# Substitutions in a minibinder against cytochrome c biogenesis protein

Target, cytochrome c biogenesis protein from Pseudomonadota: MDMLAVFTTVSSNDEAEVLARAAVERRLAACVQVEAIHSTYRWQGAIASEPEVRLMFKTSRALYPALEATLKSLHPYAVPAIFALPVVEASAEYEAWMEDAIGTGPAE

Starting minibinder: DAEELIKILNRLYKELVEVLRKANSEDADKLFDMLVKINKIKKKLEADPDSEEVQKEARELIKEIRELIKELQ

Folding the sequences together gives this model.
């Protein structure tokens, strides 16, 4: 399995819960981890600094297009940040678990 | 007005999330569809707050959301 860690950011735990539930329910990610972060970035000529909530989705490269489409449809931001990092190494037991969770592709 | 409708939609979003926490897979799909509709109508209201057509669409959606919440509780 060609594994990816996919990231996006929302403004609240409620929004994160929606995205996480949809991804797992539809078998687009084996798990989703949610964490509180602080973001600093340039926006409209100024530097913004604010708390946000980041999600990390454990999925496969084959499922990435479907996961991205689902995240875009449910995402509250007009231009969400969505990107992936390759998982270069994983234990055999974890890969087996991933295959069992999402190896057959999206539910229905 | 558009501002009032957005406030109602934000409140309903939180209510739908609470229902989603208890929902089975079939009901969760209905809730996801509604959450997508909330995101879309809020963008329309923000882009064109004075549109009577968009405000009417938002009121019909609010009614639909309230019926779904009642059905699933």
């Amino acid at each position: 399995m060609d594994m990816l860690a996919v990231f996006t950011t929302v403004s609240s735990n409620d929004e994160a819960e929606v995205l996480a539930r949809a991804a797992v329910e539809r078998r687009l990610a084996a798990c989703v981890q949610v964490e509180a972060i602080h973001s600093t970035y340039r926006w409209q000529g100024a530097i913004a600094s604010e708390p946000e909530v980041r999600l990390m989705f454990k999925t496969s490269r084959a499922l990435y297009p479907a996961l991205e489409a689902t995240l875009k449809s449910l995402h509250p931001y007009a231009v969400p940040a969505i990107f992936a990092l390759p998982v270069v190494e994983a234990s055999a037991e974890y890969e087996a678990w991933m295959e069992d969770a999402i190896g057959t592709g999206p539910a229905e | 007005d558009a501002e009032e409708l957005i406030k109602i939609l934000n409140r309903l979003y939180k209510e739908l999330v609470e229902v989603l926490r208890k929902a089975n897979s079939e009901d969760a799909d209905k809730l996801f569809d509604m959450l997508v509709k909330i995101n879309k109508i809020k963008k329309k209201l923000e882009a064109d707050p004075d549109s009577e057509e968009v405000q009417k669409e938002a009121r019909e959606l609010i009614k639909e959301i309230r019926e779904l919440i009642k059905e699933l509780q």

All structures and outcomes described here were predicted by computation, and none was measured.

Round 1. Y13F/F32I/V36L changed three binder residues: Tyr13 in helix 1, which touched target Glu15 and Val18; Phe32 in helix 2, which covered target Arg21, Ala22 and Glu25; and nearby Val36, which met target Ser73 and Leu74. Once these were introduced, predicted binding weakened, and the starting design remained the incumbent. The helix 2 replacements kept their partners, but Phe13 lost target Glu15, and binder Leu20 lost target Val18. These losses may have outweighed gains elsewhere, though no single substitution could be blamed.

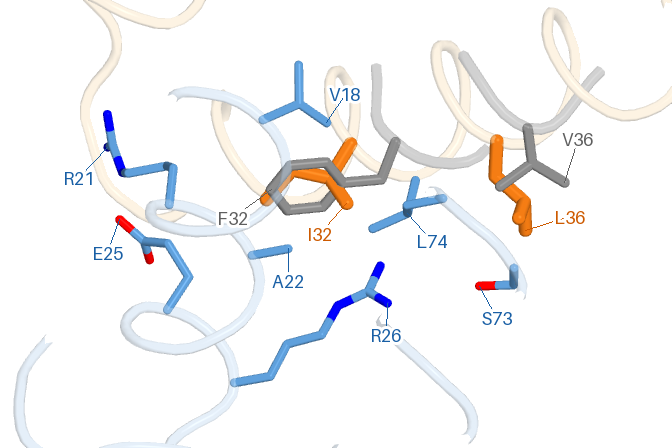
F32I and V36L near target Arg21, Ala22, Glu25, Ser73 and Leu74, with old side chains gray, new ones orange and target residues blue. Here and below, any dashes link polar atoms that lie close in one sampled model; the text counts only contacts that most of the models share.

Round 2. A23Q replaced a binder loop alanine whose backbone hydrogen-bonded to target Arg21. It was evaluated for its effect on binding, and the computed call was unfavorable. Gln23 kept that bond, and binder Asp29 gained a salt bridge to target Arg26. However, binder Leu20 and Ser25 lost target Val18 and Glu25, respectively, suggesting that the larger residue unsettled its neighbors.

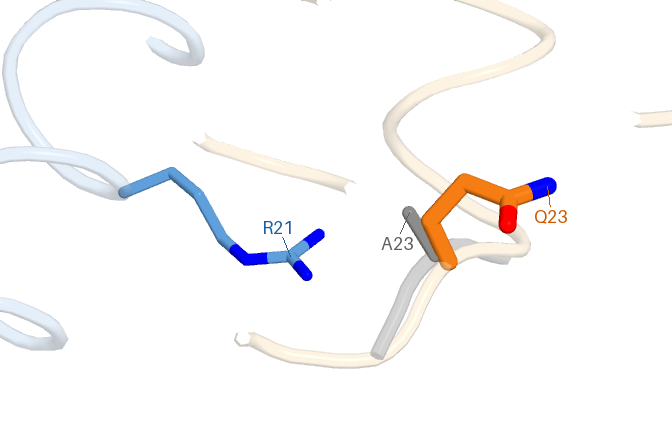
A23Q beside target Arg21.

Round 3. D29W put tryptophan in binder helix 2, where aspartate had only grazed target Arg26. Put simply, the binder was predicted to stick less tightly. Trp29 lay against that arginine, but the added packing probably did not repay the loss of a negative charge near a positive one.

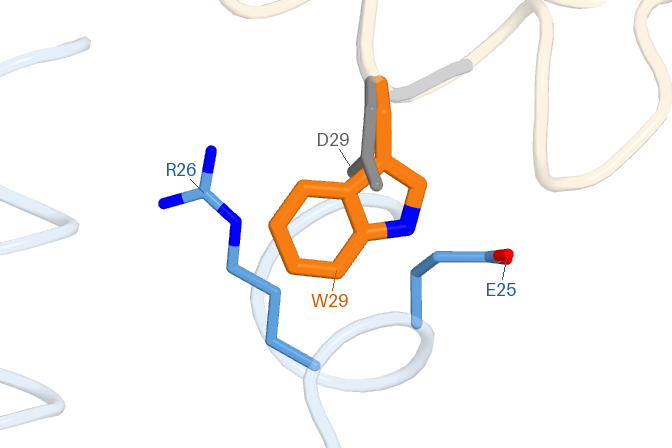
D29W beside target Glu25 and Arg26.

Round 4. Y13N removed the helix 1 ring that rested on target Glu15 and Val18. The computed verdict was strongly destabilizing for binding. No reliable bound arrangement emerged, so contacts could not be compared. Small, polar asparagine plausibly failed to cover the valine as tyrosine had.

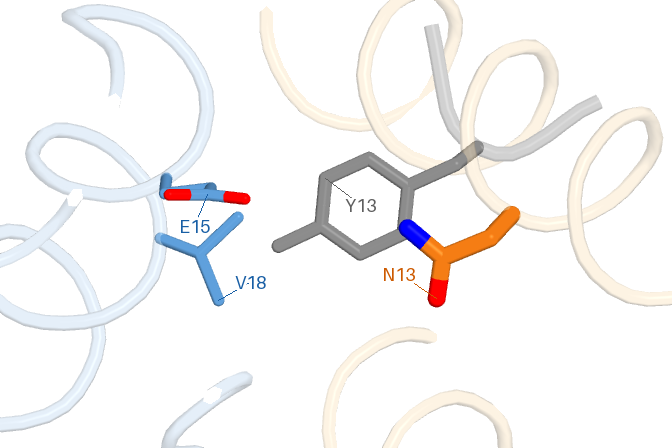
Y13N with target Glu15 and Val18.

Round 5. Y13E exchanged the same tyrosine, over target Glu15 and Val18, for glutamate. Once it was introduced, the design became a far weaker binder in the prediction. Again the binder could not be placed with confidence. Losing the ring was a likely cause, perhaps compounded by repulsion from target Glu15.

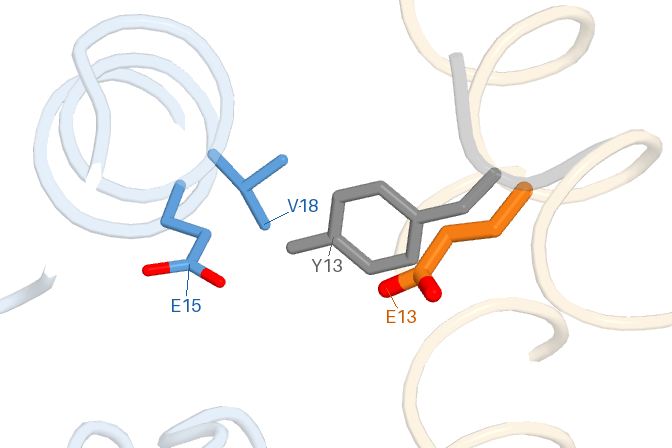
Y13E with target Glu15 and Val18.

Round 6. D29E lengthened the helix 2 aspartate that scarcely reached target Arg26. On evaluation, the predicted effect on binding was favorable, and the variant became the incumbent. Glu29 formed a salt bridge with that arginine, presumably because an extra methylene brought its charge within reach. Further along, binder Asn39 met target Pro76, and binder Lys43 hydrogen-bonded to the backbone of target Tyr77.

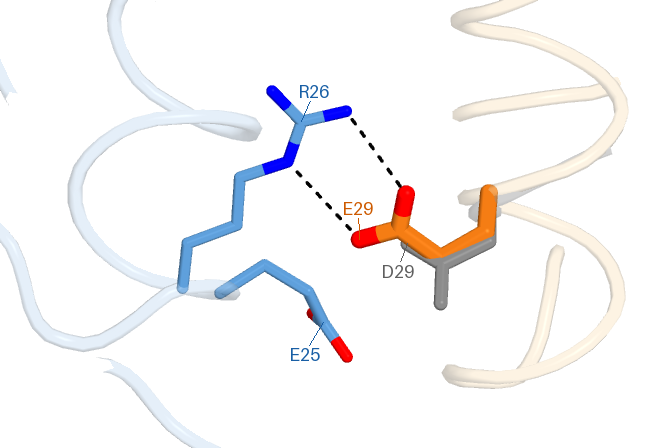
D29E beside target Glu25 and Arg26.

Round 7. F32L replaced the helix 2 ring lying across target Arg21, Ala22 and Glu25. In short, the binder was expected to hold less tightly than the incumbent. Of those partners, Leu32 kept only Ala22, and binder Glu29 came close to the like-charged target Glu25. Hydrophobicity alone apparently could not replace the ring's broad face.

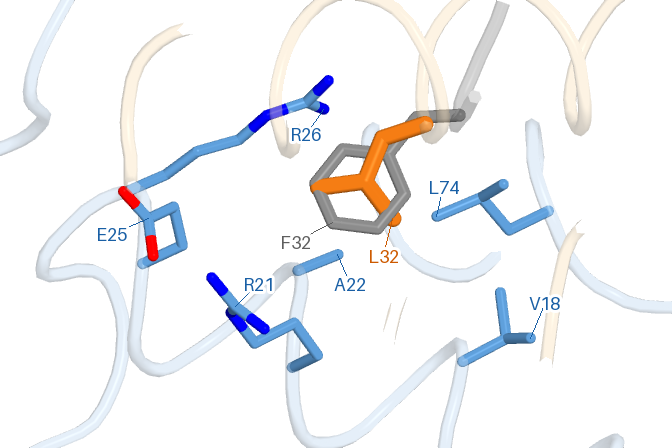
F32L among target Arg21, Ala22, Glu25 and Arg26.

Round 8. L35F enlarged a helix 2 residue that leaned on target Val18. The modelled verdict was stabilizing for binding, and L35F joined D29E in the incumbent. Phe35 touched the same valine and gained no partners, so the contacts did not explain the improvement. The ring may simply have filled the space better.

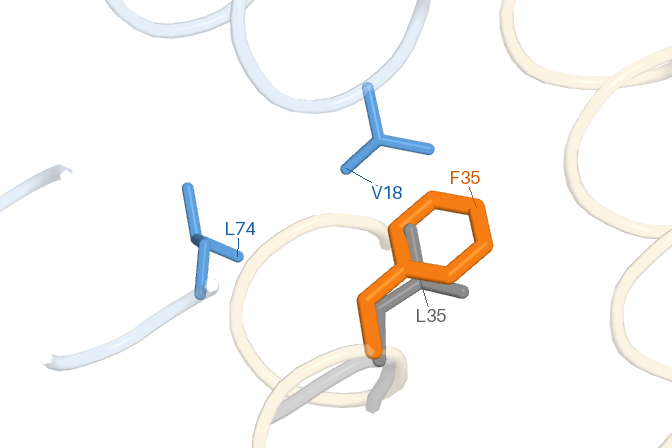
L35F near target Val18 and Leu74.

Round 9. F32E put an acid in place of the binder ring spanning target Arg21, Ala22 and Glu25. With it in place, predicted binding became much weaker. Glu32 retained target Ala22 and formed a salt bridge with target Arg26, while binder Glu29 lost its own bridge there. The design seemed to have surrendered packing merely to relocate an existing charge pair.

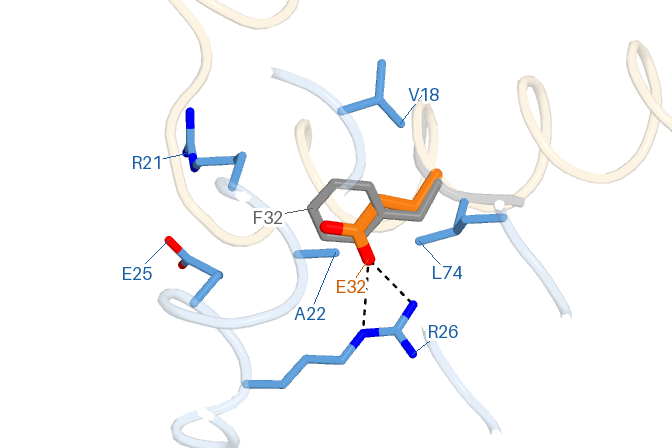
F32E among target Arg21, Ala22, Glu25 and Arg26.

Round 10. K14H/L20E/S25L altered both binder helices. In helix 1, Lys14 had brushed target Asp14, while Leu20 had contacted target Val18 and Arg21; in helix 2, Ser25 had hydrogen-bonded to target Glu25. The set was evaluated, and the computed call was strongly unfavorable. His14 hydrogen-bonded to target Asp14, and Leu25 touched target Glu25 without the former bond. Glu20 formed a salt bridge with target Arg21, but left target Val18 and approached the acidic target Glu25. Charge at a hydrophobic contact was a plausible cost, although the substitutions were not separated.

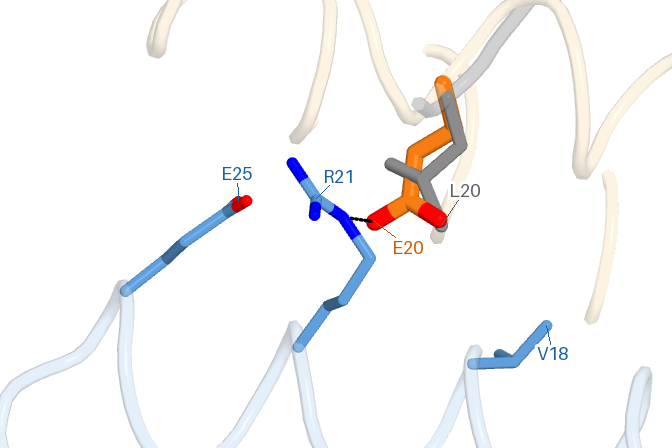
L20E near target Val18, Arg21 and Glu25.

Round 11. N39D changed the helix 2 asparagine that hydrogen-bonded to the backbone of target Leu74 and touched target Pro76. Put simply, the modelled binder stuck far less tightly. Asp39 made only marginal contact with target Leu74, His75 and Pro76. Charged aspartate lacks the amide's hydrogen-bond donor and probably suited neither the backbone carbonyls nor the nonpolar side chains there.

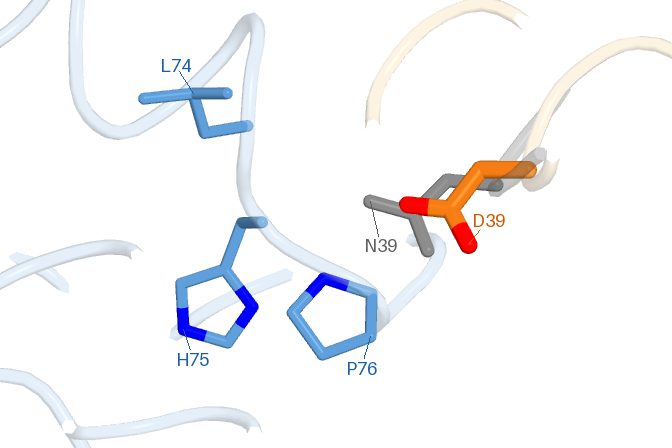
N39D beside target Leu74, His75 and Pro76.

Round 12. K14G/E29R/F35R replaced binder Lys14, at the fringe of target Asp14; Glu29, paired with target Arg26; and Phe35, resting on target Val18. The predicted verdict was severely destabilizing for binding. No dependable complex was obtained. Arg29 could have repelled target Arg26, Arg35 could have buried a charge, and glycine could have loosened helix 1, but their shares remained unknown.

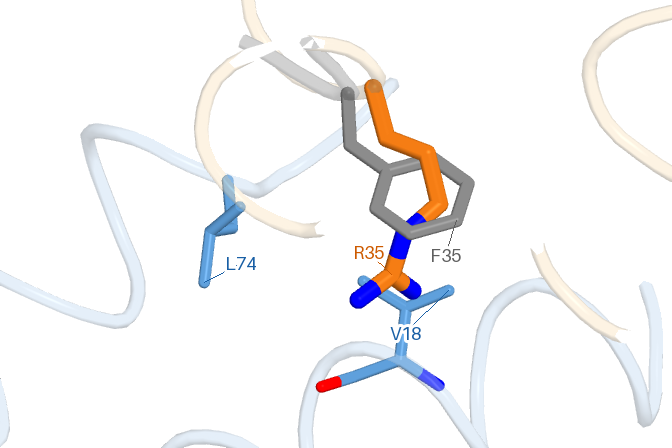
F35R near target Val18 and Leu74, with the variant laid onto the earlier design's pose.

Round 13. F32N swapped the binder ring over target Arg21, Ala22 and Glu25 for a small amide. Once it was introduced, computed binding weakened. Asn32 touched target Leu74 instead of those partners. As with leucine and glutamate here, reduced coverage of the target helix was the likely reason.

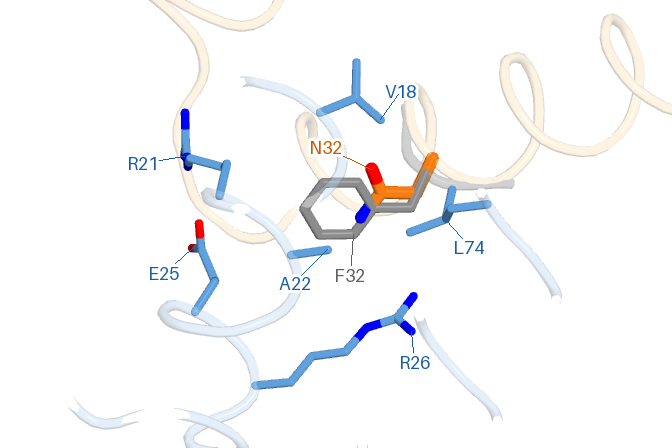
F32N among target Arg21, Ala22, Glu25 and Leu74.

Round 14. L20K changed the helix 1 leucine that sat against target Val18 and Arg21 and made a backbone hydrogen bond to the latter. Its effect on binding was assessed, and the prediction was highly unfavorable. The bound position was too uncertain to interpret. Together with round 10, this suggested that the site tolerated neither charge well.

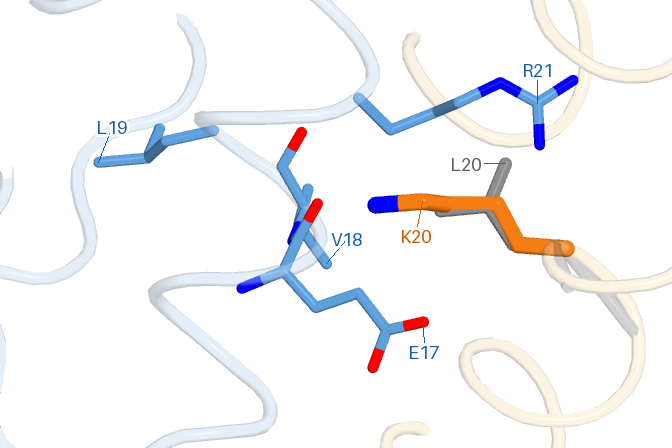
L20K near target Glu17, Val18, Leu19 and Arg21, with the variant laid onto the earlier design's pose.

Round 15. E26A/V36A/N39V fell within binder helix 2. Glu26 had no lasting target contact, Val36 touched target Ser73 and Leu74, and Asn39 engaged the target's Leu74 backbone and Pro76. Put simply, the binder was predicted to stick more tightly, and all three substitutions entered the incumbent. Ala26 still had no steady partner, and Ala36 largely withdrew from the target. Val39 nestled against target Leu74, His75 and Pro76, while binder Lys43 gained a hydrogen bond to the target's His75 backbone and contact with its Pro76. A closer fit to this loop may have helped, but no substitution could be credited alone.

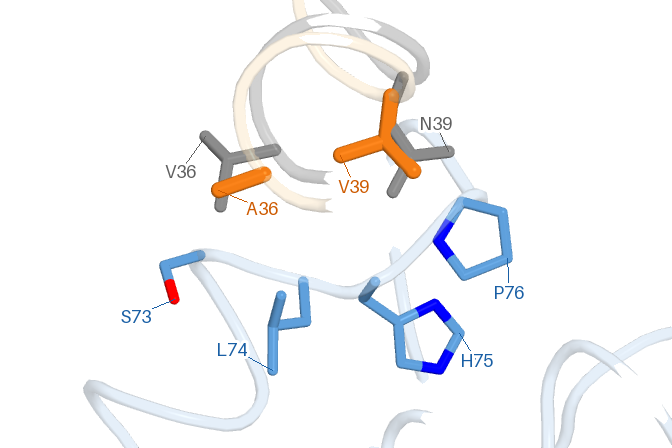
N39V and V36A beside target Ser73, Leu74, His75 and Pro76.

Round 16. K43E reversed the charge of the helix 2 lysine that touched target Pro76 and hydrogen-bonded to the backbones of target His75 and Tyr77. The computed verdict was destabilizing for binding. Glu43 held no persistent contact, and binder Val39 lost target Leu74 and Pro76. Glutamate cannot donate to backbone carbonyls as lysine does, which probably released the loop.

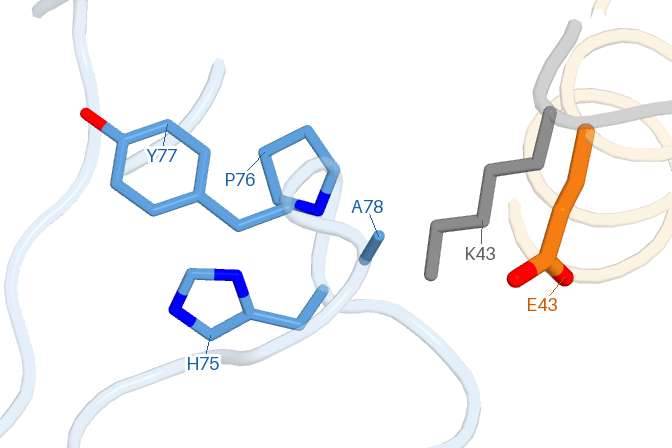
K43E near target His75, Pro76, Tyr77 and Ala78.

The best design carried E26A/D29E/L35F/V36A/N39V and was predicted to bind far better than the start, with a confidently modelled interface.

Final sequence: DAEELIKILNRLYKELVEVLRKANSADAEKLFDMFAKIVKIKKKLEADPDSEEVQKEARELIKEIRELIKELQ

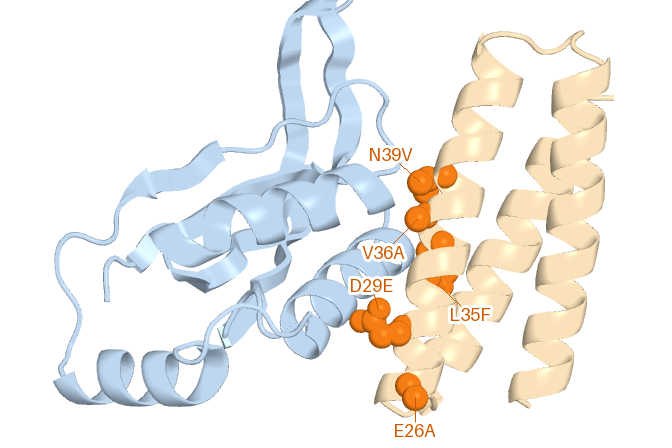
The whole final complex, with the target pale blue, the binder pale orange and side chains that differ from the start as orange spheres.

The predictions favored large aromatic or hydrophobic side chains along the target helix bearing Val18 and Ala22, supplied by binder Tyr13, Leu20, Phe32 and Phe35. Complementary polar groups flanked them: binder Arg21 paired with target Asp14 and Glu17, binder Ser25 hydrogen-bonded to target Glu25, and binder Glu29 was long enough to reach target Arg26. Against the target stretch from Leu74 to Tyr77, they favored a hydrogen-bond donor at binder position 43, as in lysine, and valine at 39, tested only alongside alanines at 26 and 36. In the binder, they argued against smaller or charged replacements for the rings at 13 and 32, charge at 20, loss of the acid at 29, glutamine at loop position 23, and acids at 39 or 43.